# Shaping a minibinder against isopentenyl-diphosphate Delta-isomerase

The surface this binder covers on isopentenyl-diphosphate Delta-isomerase is made largely of loops and strands, with exposed hydrophobic side chains among polar and charged ones. The binder has 63 residues and lays two helices across it.

Target sequence: MRKVMEYVVLVDEKNNVLGTRNKADVHRENTPLHRAFSVFIFDNKQRLLLQQRAVHKKTWPLVWSNSCCGHPMLTESNIEAVKRRCQFELGIDVFDILEVAPYRYCFSYQGVMENEICPILVVRYNGELNINTDEVKSTQWIHWKNWLKQIETSSNLYSQWCIEESYILERSKIFKEWLSQNQQFCTQE

Starting binder: MLDLSPEMSEDELMRAFSDYNAEVRAAVMSGKLSEAEMKALIAEYDAVDAQYQRLLAEFEAQQ

Co-folded model of the target and the binder:
């Protein structure tokens, strides 16, 4: 009999470790607070990579969201967790990952609660993807300015955390400076 | 099956598609669909999504 090998790190509101919980058992009506991350991947044309969650995902199936989310393990930094999940979900190796801002959220959908301390990270990537169709149904690149317009008018089509995180990023001087540096030609030496 | 129309306003189109998405996700999460029913539902979803994207692009082109 196979078991889910992944776990989540349970924390208090100050991010102190309280323990771990098997990932398969953590999401319920009363989900305990645990660690997560959100990463936003950008190309050299200032386009955000969106992903649509696969149909068989236990939580938020078919929902369009930021590039990748995941749960750091007890011995993992957020950067290490981003690298692991980007490889697993999108088939890519990413480098020079920047943690931009903290984020804390708690949402419920159809009797299942998400309850996370979920820092926001950004990274550049200009290559092709190799999506894991068990995790990702579809992807889309969208210019950041058009994305901000899109979420103003179509917010019900995207995950609430992705929308809130996008506004946090837009208000961040660190992010705005980081993004402005993405205008180099992709064919440069 | 949801029939999106070019006669809908942009707000009507977005609301109809949002409601459809919610219904599809609820059906998927129910755990009650056979494999064949799931494939049929996802094929329908893909067709409706493609129609939605075409109509949305037409609204944006008129602006």
């Amino acid at each position: 009999m196979r078991k889910v090998m992944e776990y989540v790190v349970l924390v208090d509101e100050k991010n102190n470790v309280l323990g771990t919980r098997n990932k398969a058992d953590v999401h319920r009506e009363n989900t305990p607070l645990h660690r997560a991350f959100s990463v936003f991947i950008f190309d050299n044309k200032q386009r955000l990579l969106l992903q649509q969650r696969a149909v068989h995902k236990k939580t938020w199936p078919l929902v369009w969201s930021n590039s990748c989310c995941g749960h750091p393990m007890l011995t993992e930094s957020n950067i290490e967790a981003v690298k692991r999940r980007c490889q697993f979900e999108l088939g890519i190796d990413v480098f020079d990952i920047l943690e931009v801002a903290p984020y804390r959220y708690c949402f419920s959908y159809q009797g299942v609660m998400e309850n996370e301390i979920c820092p926001i990270l950004v990274v550049r990537y200009n290559g092709e993807l190799n999506i894991n169709t068990d995790e990702v149904k579809s992807t889309q690149w969208i210019h950041w300015k058009n994305w901000l317009k899109q979420i103003e008018t179509s917010s019900n089509l995207y995950s609430q955390w992705c929308i809130e995180e996008s506004y946090i990023l837009e208000r961040s001087k660190i992010f705005k400076e980081w993004l402005s540096q993405n205008q180099q030609f992709c064919t440069q030496e | 099956m949801l029939d999106l129309s070019p006669e809908m306003s942009e707000d009507e189109l977005m609301r109809a598609f949002s409601d459809y998405n919610a219904e599809v996700r609820a059906a998927v999460m129910s755990g009650k669909l056979s494999e064949a029913e799931m494939k049929a539902l996802i094929a329908e979803y893909d067709a409706v999504d493609a129609q939605y994207q075409r109509l949305l692009a037409e609204f944006e082109a008129q602006q």

At the start, helix 1 sets Phe17 against target Leu157, while Arg25, Val28 and Met29 gather around target Pro61. From helix 2, Ile42 meets target Val55 and Leu62, and Tyr45 and Asp46 engage target Lys137.

All structures here are computed, and each change in binding reflects how a structure prediction model rates the variant's interface, with nothing measured. Mutations are always in the binder, and each variant is built on and compared with the baseline, the best design so far.

## 1. Serine in place of Asp49

Asp49, on helix 2, has no consistent contact with the target. The variant ranks about the same, and the baseline stands. Serine finds no partner either, so the charge here seems to matter little.

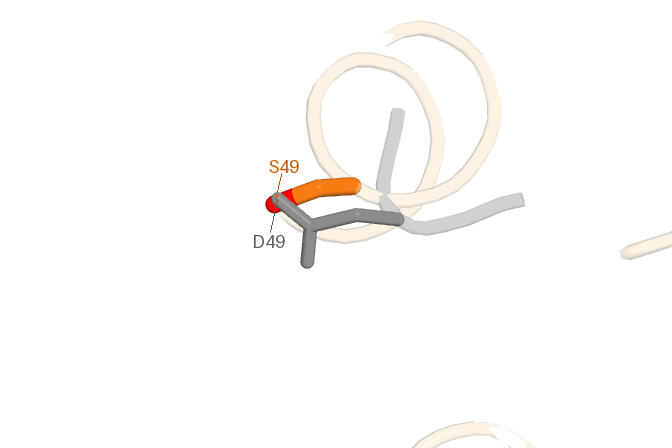
Serine (orange) replaces Asp49 (gray), with no target residue, blue in these close-ups, near enough to draw. Only one of the repeated predictions is pictured each time, with dashes for its possible hydrogen bonds; the text follows the consensus of the predictions, so the two can differ.

## 2. Alanine in place of Val24, glutamate in place of Asp46

Val24 on helix 1 grazes target Leu62, and Asp46 forms a salt bridge with target Lys137. The pair is strongly disfavored by the calculation. No reliable binding mode emerges. Trimming a hydrophobic side chain or lengthening the acid could each disturb the fit, and their effects cannot be separated.

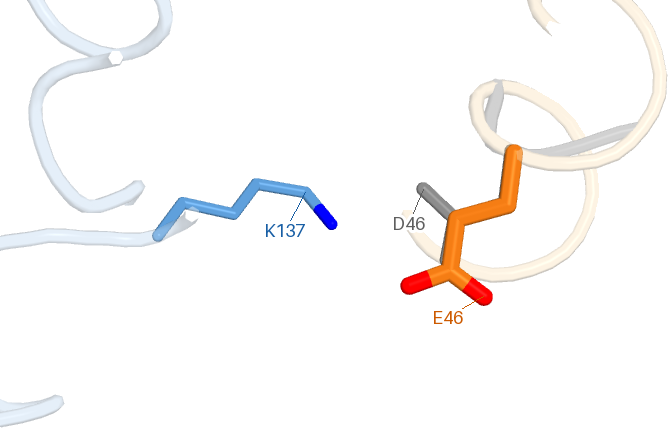
Glutamate in place of Asp46 is shown by target Lys137, with the variant laid onto the earlier pose.

## 3. Tyrosine in place of Val24

This time Val24, at the edge of target Leu62, changes alone. The result is a large predicted loss, and the binder can no longer be placed with confidence. The space probably cannot hold a bulky phenol ring.

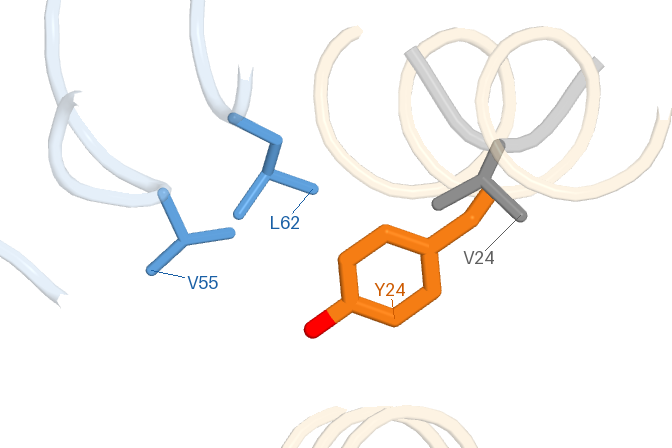
Tyrosine in place of Val24 is shown with target Val55 and Leu62.

## 4. Valine in place of Met14

Met14, on helix 1, only brushes target Thr153 and Ser154. Valine is predicted to stabilize the complex and joins the baseline. It rests against target Ser154, suggesting that a compact, branched side chain fits this loop better than a long, flexible one.

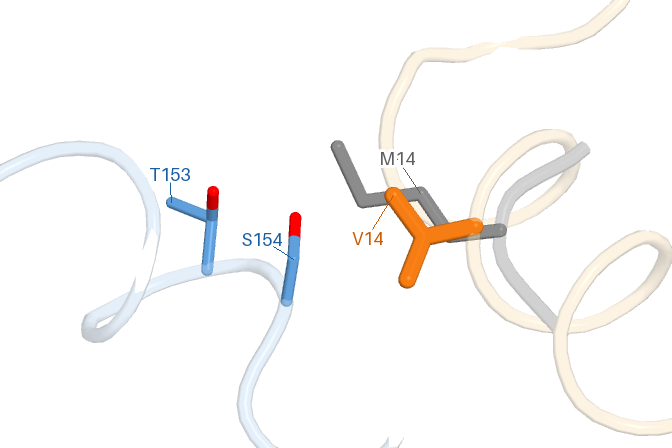
Valine in place of Met14 is shown with target Thr153 and Ser154.

## 5. Phenylalanine in place of Glu10

Glu10 sits early in helix 1 without a lasting partner on the target. This variant ranks better, and Phe10 is carried forward. The ring makes only glancing contact with target Thr153, too little to explain the gain, though removing the charge may contribute.

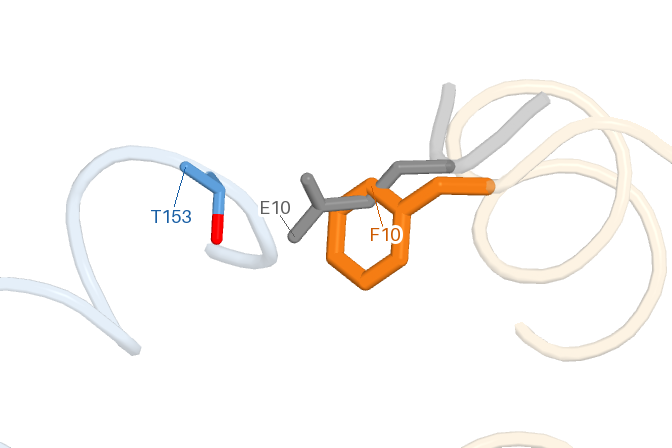
Phenylalanine in place of Glu10 appears beside target Thr153.

## 6. Leucine in place of Ala22, serine in place of Ala26

Both helix 1 alanines skim target Gln110, and Ala22 also skims target Tyr109. Together the mutations are predicted to destabilize the complex. Leu22 holds no regular contact, while Ser26 remains marginal. Elsewhere, binder Asn21 gains packing with target Leu157 and binder Arg25 a hydrogen bond to the backbone of target Asn156, so the contacts leave the loss unexplained.

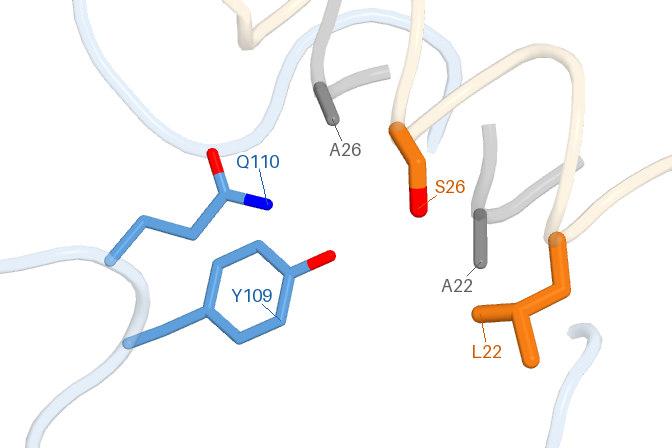
Leucine in place of Ala22 and serine in place of Ala26 appear with target Tyr109 and Gln110.

## 7. Leucine in place of Val14

The baseline's Val14 lies against target Ser154. Leucine ranks worse, so valine stays. The longer side chain meets target Thr153 and Leu157 instead. Since valine also outranks methionine, a short residue probably lets the helix sit more comfortably.

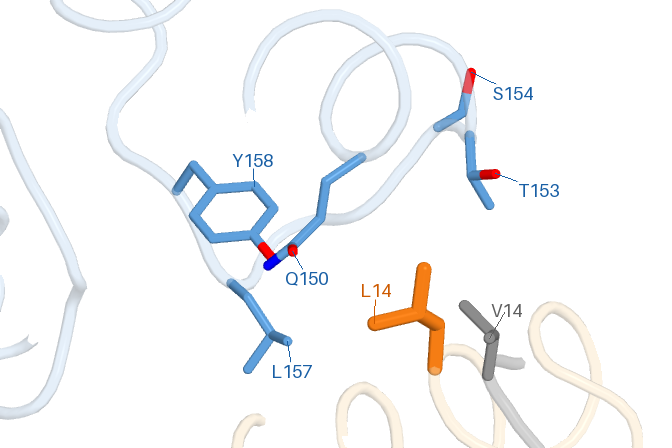
Leucine in place of Val14 is shown among target residues including Thr153, Ser154 and Leu157.

## 8. Tryptophan in place of Glu60

Binder Glu60, near the end of helix 2, makes no persistent contact. The calculation is essentially indifferent, and the baseline keeps glutamate. Yet the indole lies against target Asn146 and Lys149, with a hydrogen bond to target Gln150. Binder Phe10 also gains target Lys149 and Gln150, and binder Asn21 gains target Leu157. Extra contacts alone evidently do not ensure a better rank.

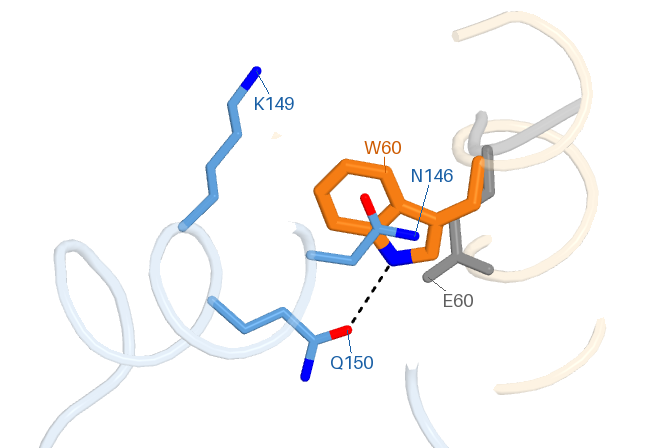
Tryptophan in place of Glu60 is shown with target Asn146, Lys149 and Gln150, the old binder laid onto the new pose.

## 9. Leucine in place of Asn21

Asn21, midway along helix 1, lightly touches target Leu157. The mutation brings a predicted loss. Leucine does settle against target Leu62, but its side chain cannot hydrogen-bond, which may be a drawback beside the target's backbone.

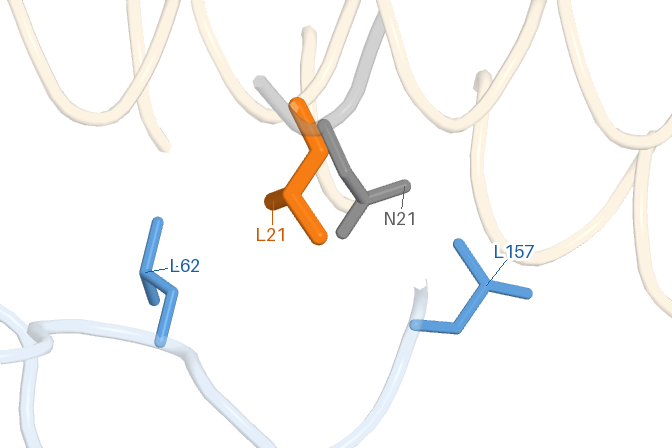
Leucine in place of Asn21 appears with target Leu62 and Leu157.

## 10. Methionine in place of Val28

Val28 nestles against target Val55 and Pro61. The calculation disfavors methionine. It keeps target Val55 but trades Pro61 for Leu62, which binder Tyr45 now touches too. The patch remains hydrophobic, so the likely problem is shape or added flexibility.

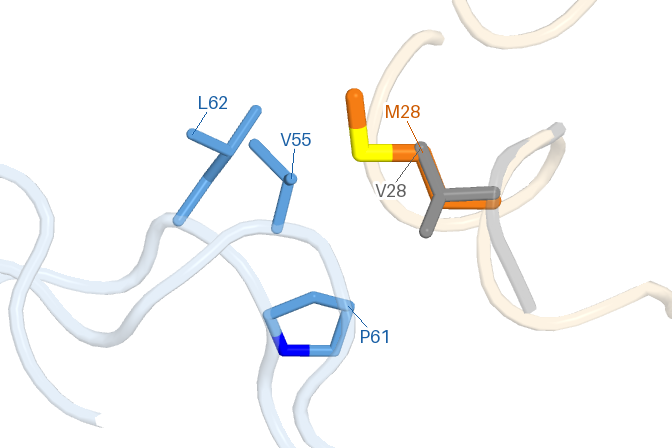
Methionine in place of Val28 is shown with target Val55, Pro61 and Leu62.

## 11. Serine in place of Ala22, tryptophan in place of Tyr45

Ala22 lies at the fringe of target Tyr109 and Gln110, while Tyr45 hydrogen-bonds to target Gln52 and leans on target Lys137. The variant ranks far worse and yields no trustworthy arrangement of the complex. Exchanging the phenol for a larger ring without its hydroxyl is a plausible cause, but serine's weaker helix preference could also contribute.

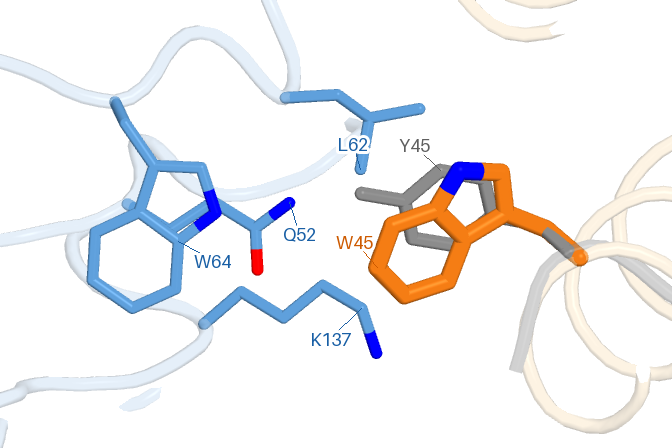
Tryptophan in place of Tyr45 appears with target Gln52, Leu62, Trp64 and Lys137, the variant laid onto the earlier pose.

## 12. Leucine in place of Phe10, tryptophan in place of Glu60

Phe10 just reaches target Thr153, and Glu60 has no regular partner. The combination gives a large predicted gain, and both mutations enter the baseline.

The binder shifts on the target. Leu10 meets target Lys149, while the new tryptophan again lies against target Asn146 and Lys149 and hydrogen-bonds to target Gln150. Binder Asp11 gains a hydrogen bond to target Thr153, and binder Ser18 one to the backbone of target Asn156. Binder Val14 moves from target Ser154 to Thr153, and binder Val28 lets go of target Pro61.

The tryptophan was neutral alongside Phe10, so leucine matters in this setting, though it is untested alone. Perhaps its smaller side chain lets both helices settle around the aliphatic stem of target Lys149.

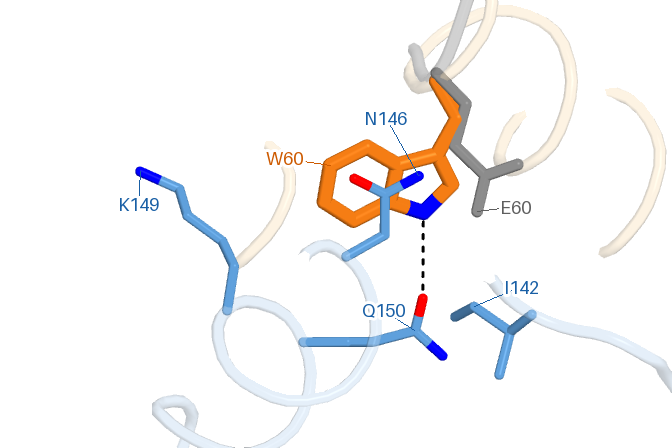
Tryptophan in place of Glu60 is shown with target Ile142, Asn146, Lys149 and Gln150, the old binder laid onto the new pose.

## 13. Lysine in place of Arg25

Arg25 now lies along target Pro61, Leu62, Val63 and Tyr109, hydrogen-bonding to that tyrosine and to the proline's backbone. Lysine is predicted to destabilize the complex greatly. It retains only the packing with target Leu62 and Val63. Binder residues 10, 11 and 14 also lose their contacts with target Lys149 and Thr153, despite some new packing elsewhere. Charge alone seems insufficient without arginine's flat guanidinium and its multiple donors.

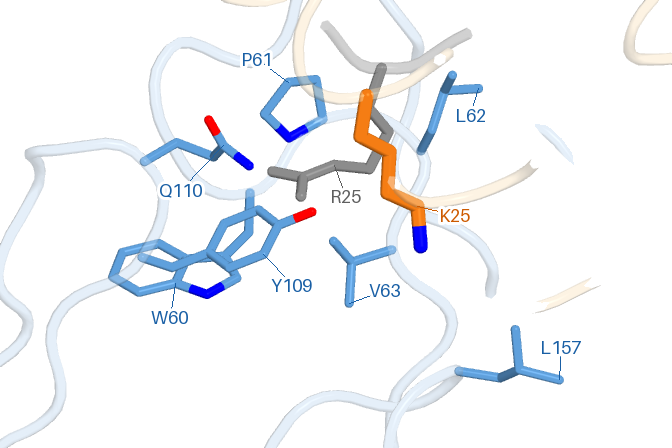
Lysine in place of Arg25 is shown among target residues including Pro61, Leu62, Val63 and Tyr109.

## 14. Methionine in place of Asn21

In this baseline, Asn21 hydrogen-bonds to the backbone of target Leu62 and rests on target Leu157. Methionine ranks worse. It spreads across target Leu62, Val63, Trp64 and Leu157, but the hydrogen bond goes, and binder Val24 loses target Leu62. As with leucine here, hydrophobic packing appears a poor substitute for a small amide.

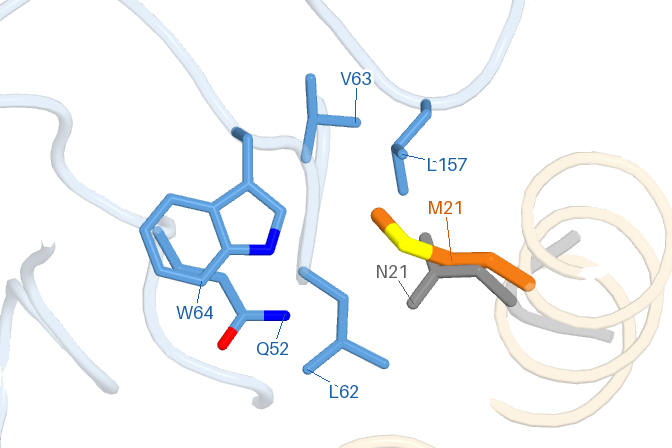
Methionine in place of Asn21 appears with target Gln52, Leu62, Val63, Trp64 and Leu157.

## 15. Tyrosine in place of Gln53

Gln53, on helix 2, hydrogen-bonds to target Gln140. A large predicted loss follows the mutation. Tyrosine touches the same residue without the bond. Binder Val14 and Val28 revert to their earlier partners, while binder Leu10 and Asp11 lose target Lys149 and Thr153, respectively. The ring may be too bulky for the shifted pose.

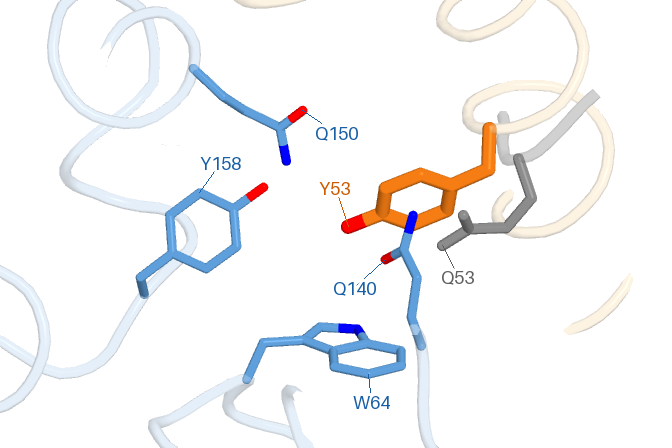
Tyrosine in place of Gln53 is shown with target Trp64, Gln140, Gln150 and Tyr158.

## 16. Threonine in place of Arg15, tryptophan in place of Arg25

On helix 1, Arg15 lies against target Thr153 and hydrogen-bonds to the backbone of target Ser154, while Arg25 links the target's Pro61–Val63 segment to its Tyr109. The calculation heavily disfavors this variant and finds no dependable placement for it. Losing Arg25 is a likely cause, given the lysine result, but the share due to position 15 is unknown.

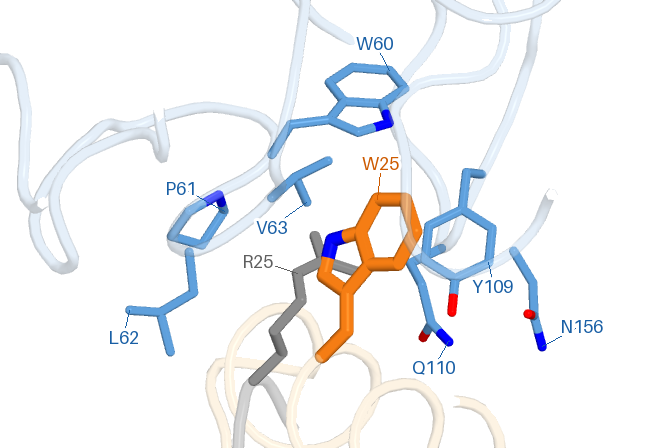
Tryptophan in place of Arg25 appears among target residues including Pro61, Leu62, Val63 and Tyr109.

## What the target wants

The best design is variant 12, with leucine in place of Glu10, valine in place of Met14 and tryptophan in place of Glu60. It ranks far better than the start, and its interface is predicted with confidence.

Final binder: MLDLSPEMSLDELVRAFSDYNAEVRAAVMSGKLSEAEMKALIAEYDAVDAQYQRLLAEFWAQQ

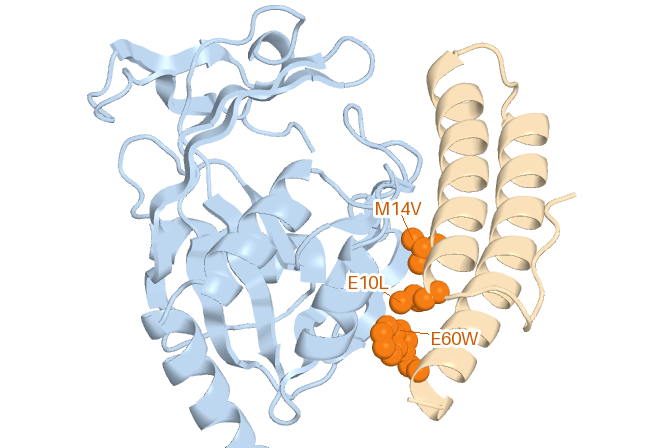
The final complex shows the target in pale blue and the binder in pale orange, with side chains changed from the start as orange spheres.

At the center of the interface, the predictions favor specific polar side chains on the binder: Arg25 bonding to target Pro61 and Tyr109, Asn21 to the backbone of target Leu62, and Gln53 to target Gln140. Binder Arg15, Tyr45 and Asp46 also look worth keeping, although each was changed only in a pair.

Around these, the predictions favor compact hydrophobic residues, with valines at binder positions 14, 24 and 28 facing target Thr153, Leu62 and Val55. At the target helix bearing Lys149, they favor binder Leu10 and Trp60 together. They disfavor enlarging those valines, substituting even lysine for Arg25, and trading the central hydrogen bonds for hydrophobic bulk.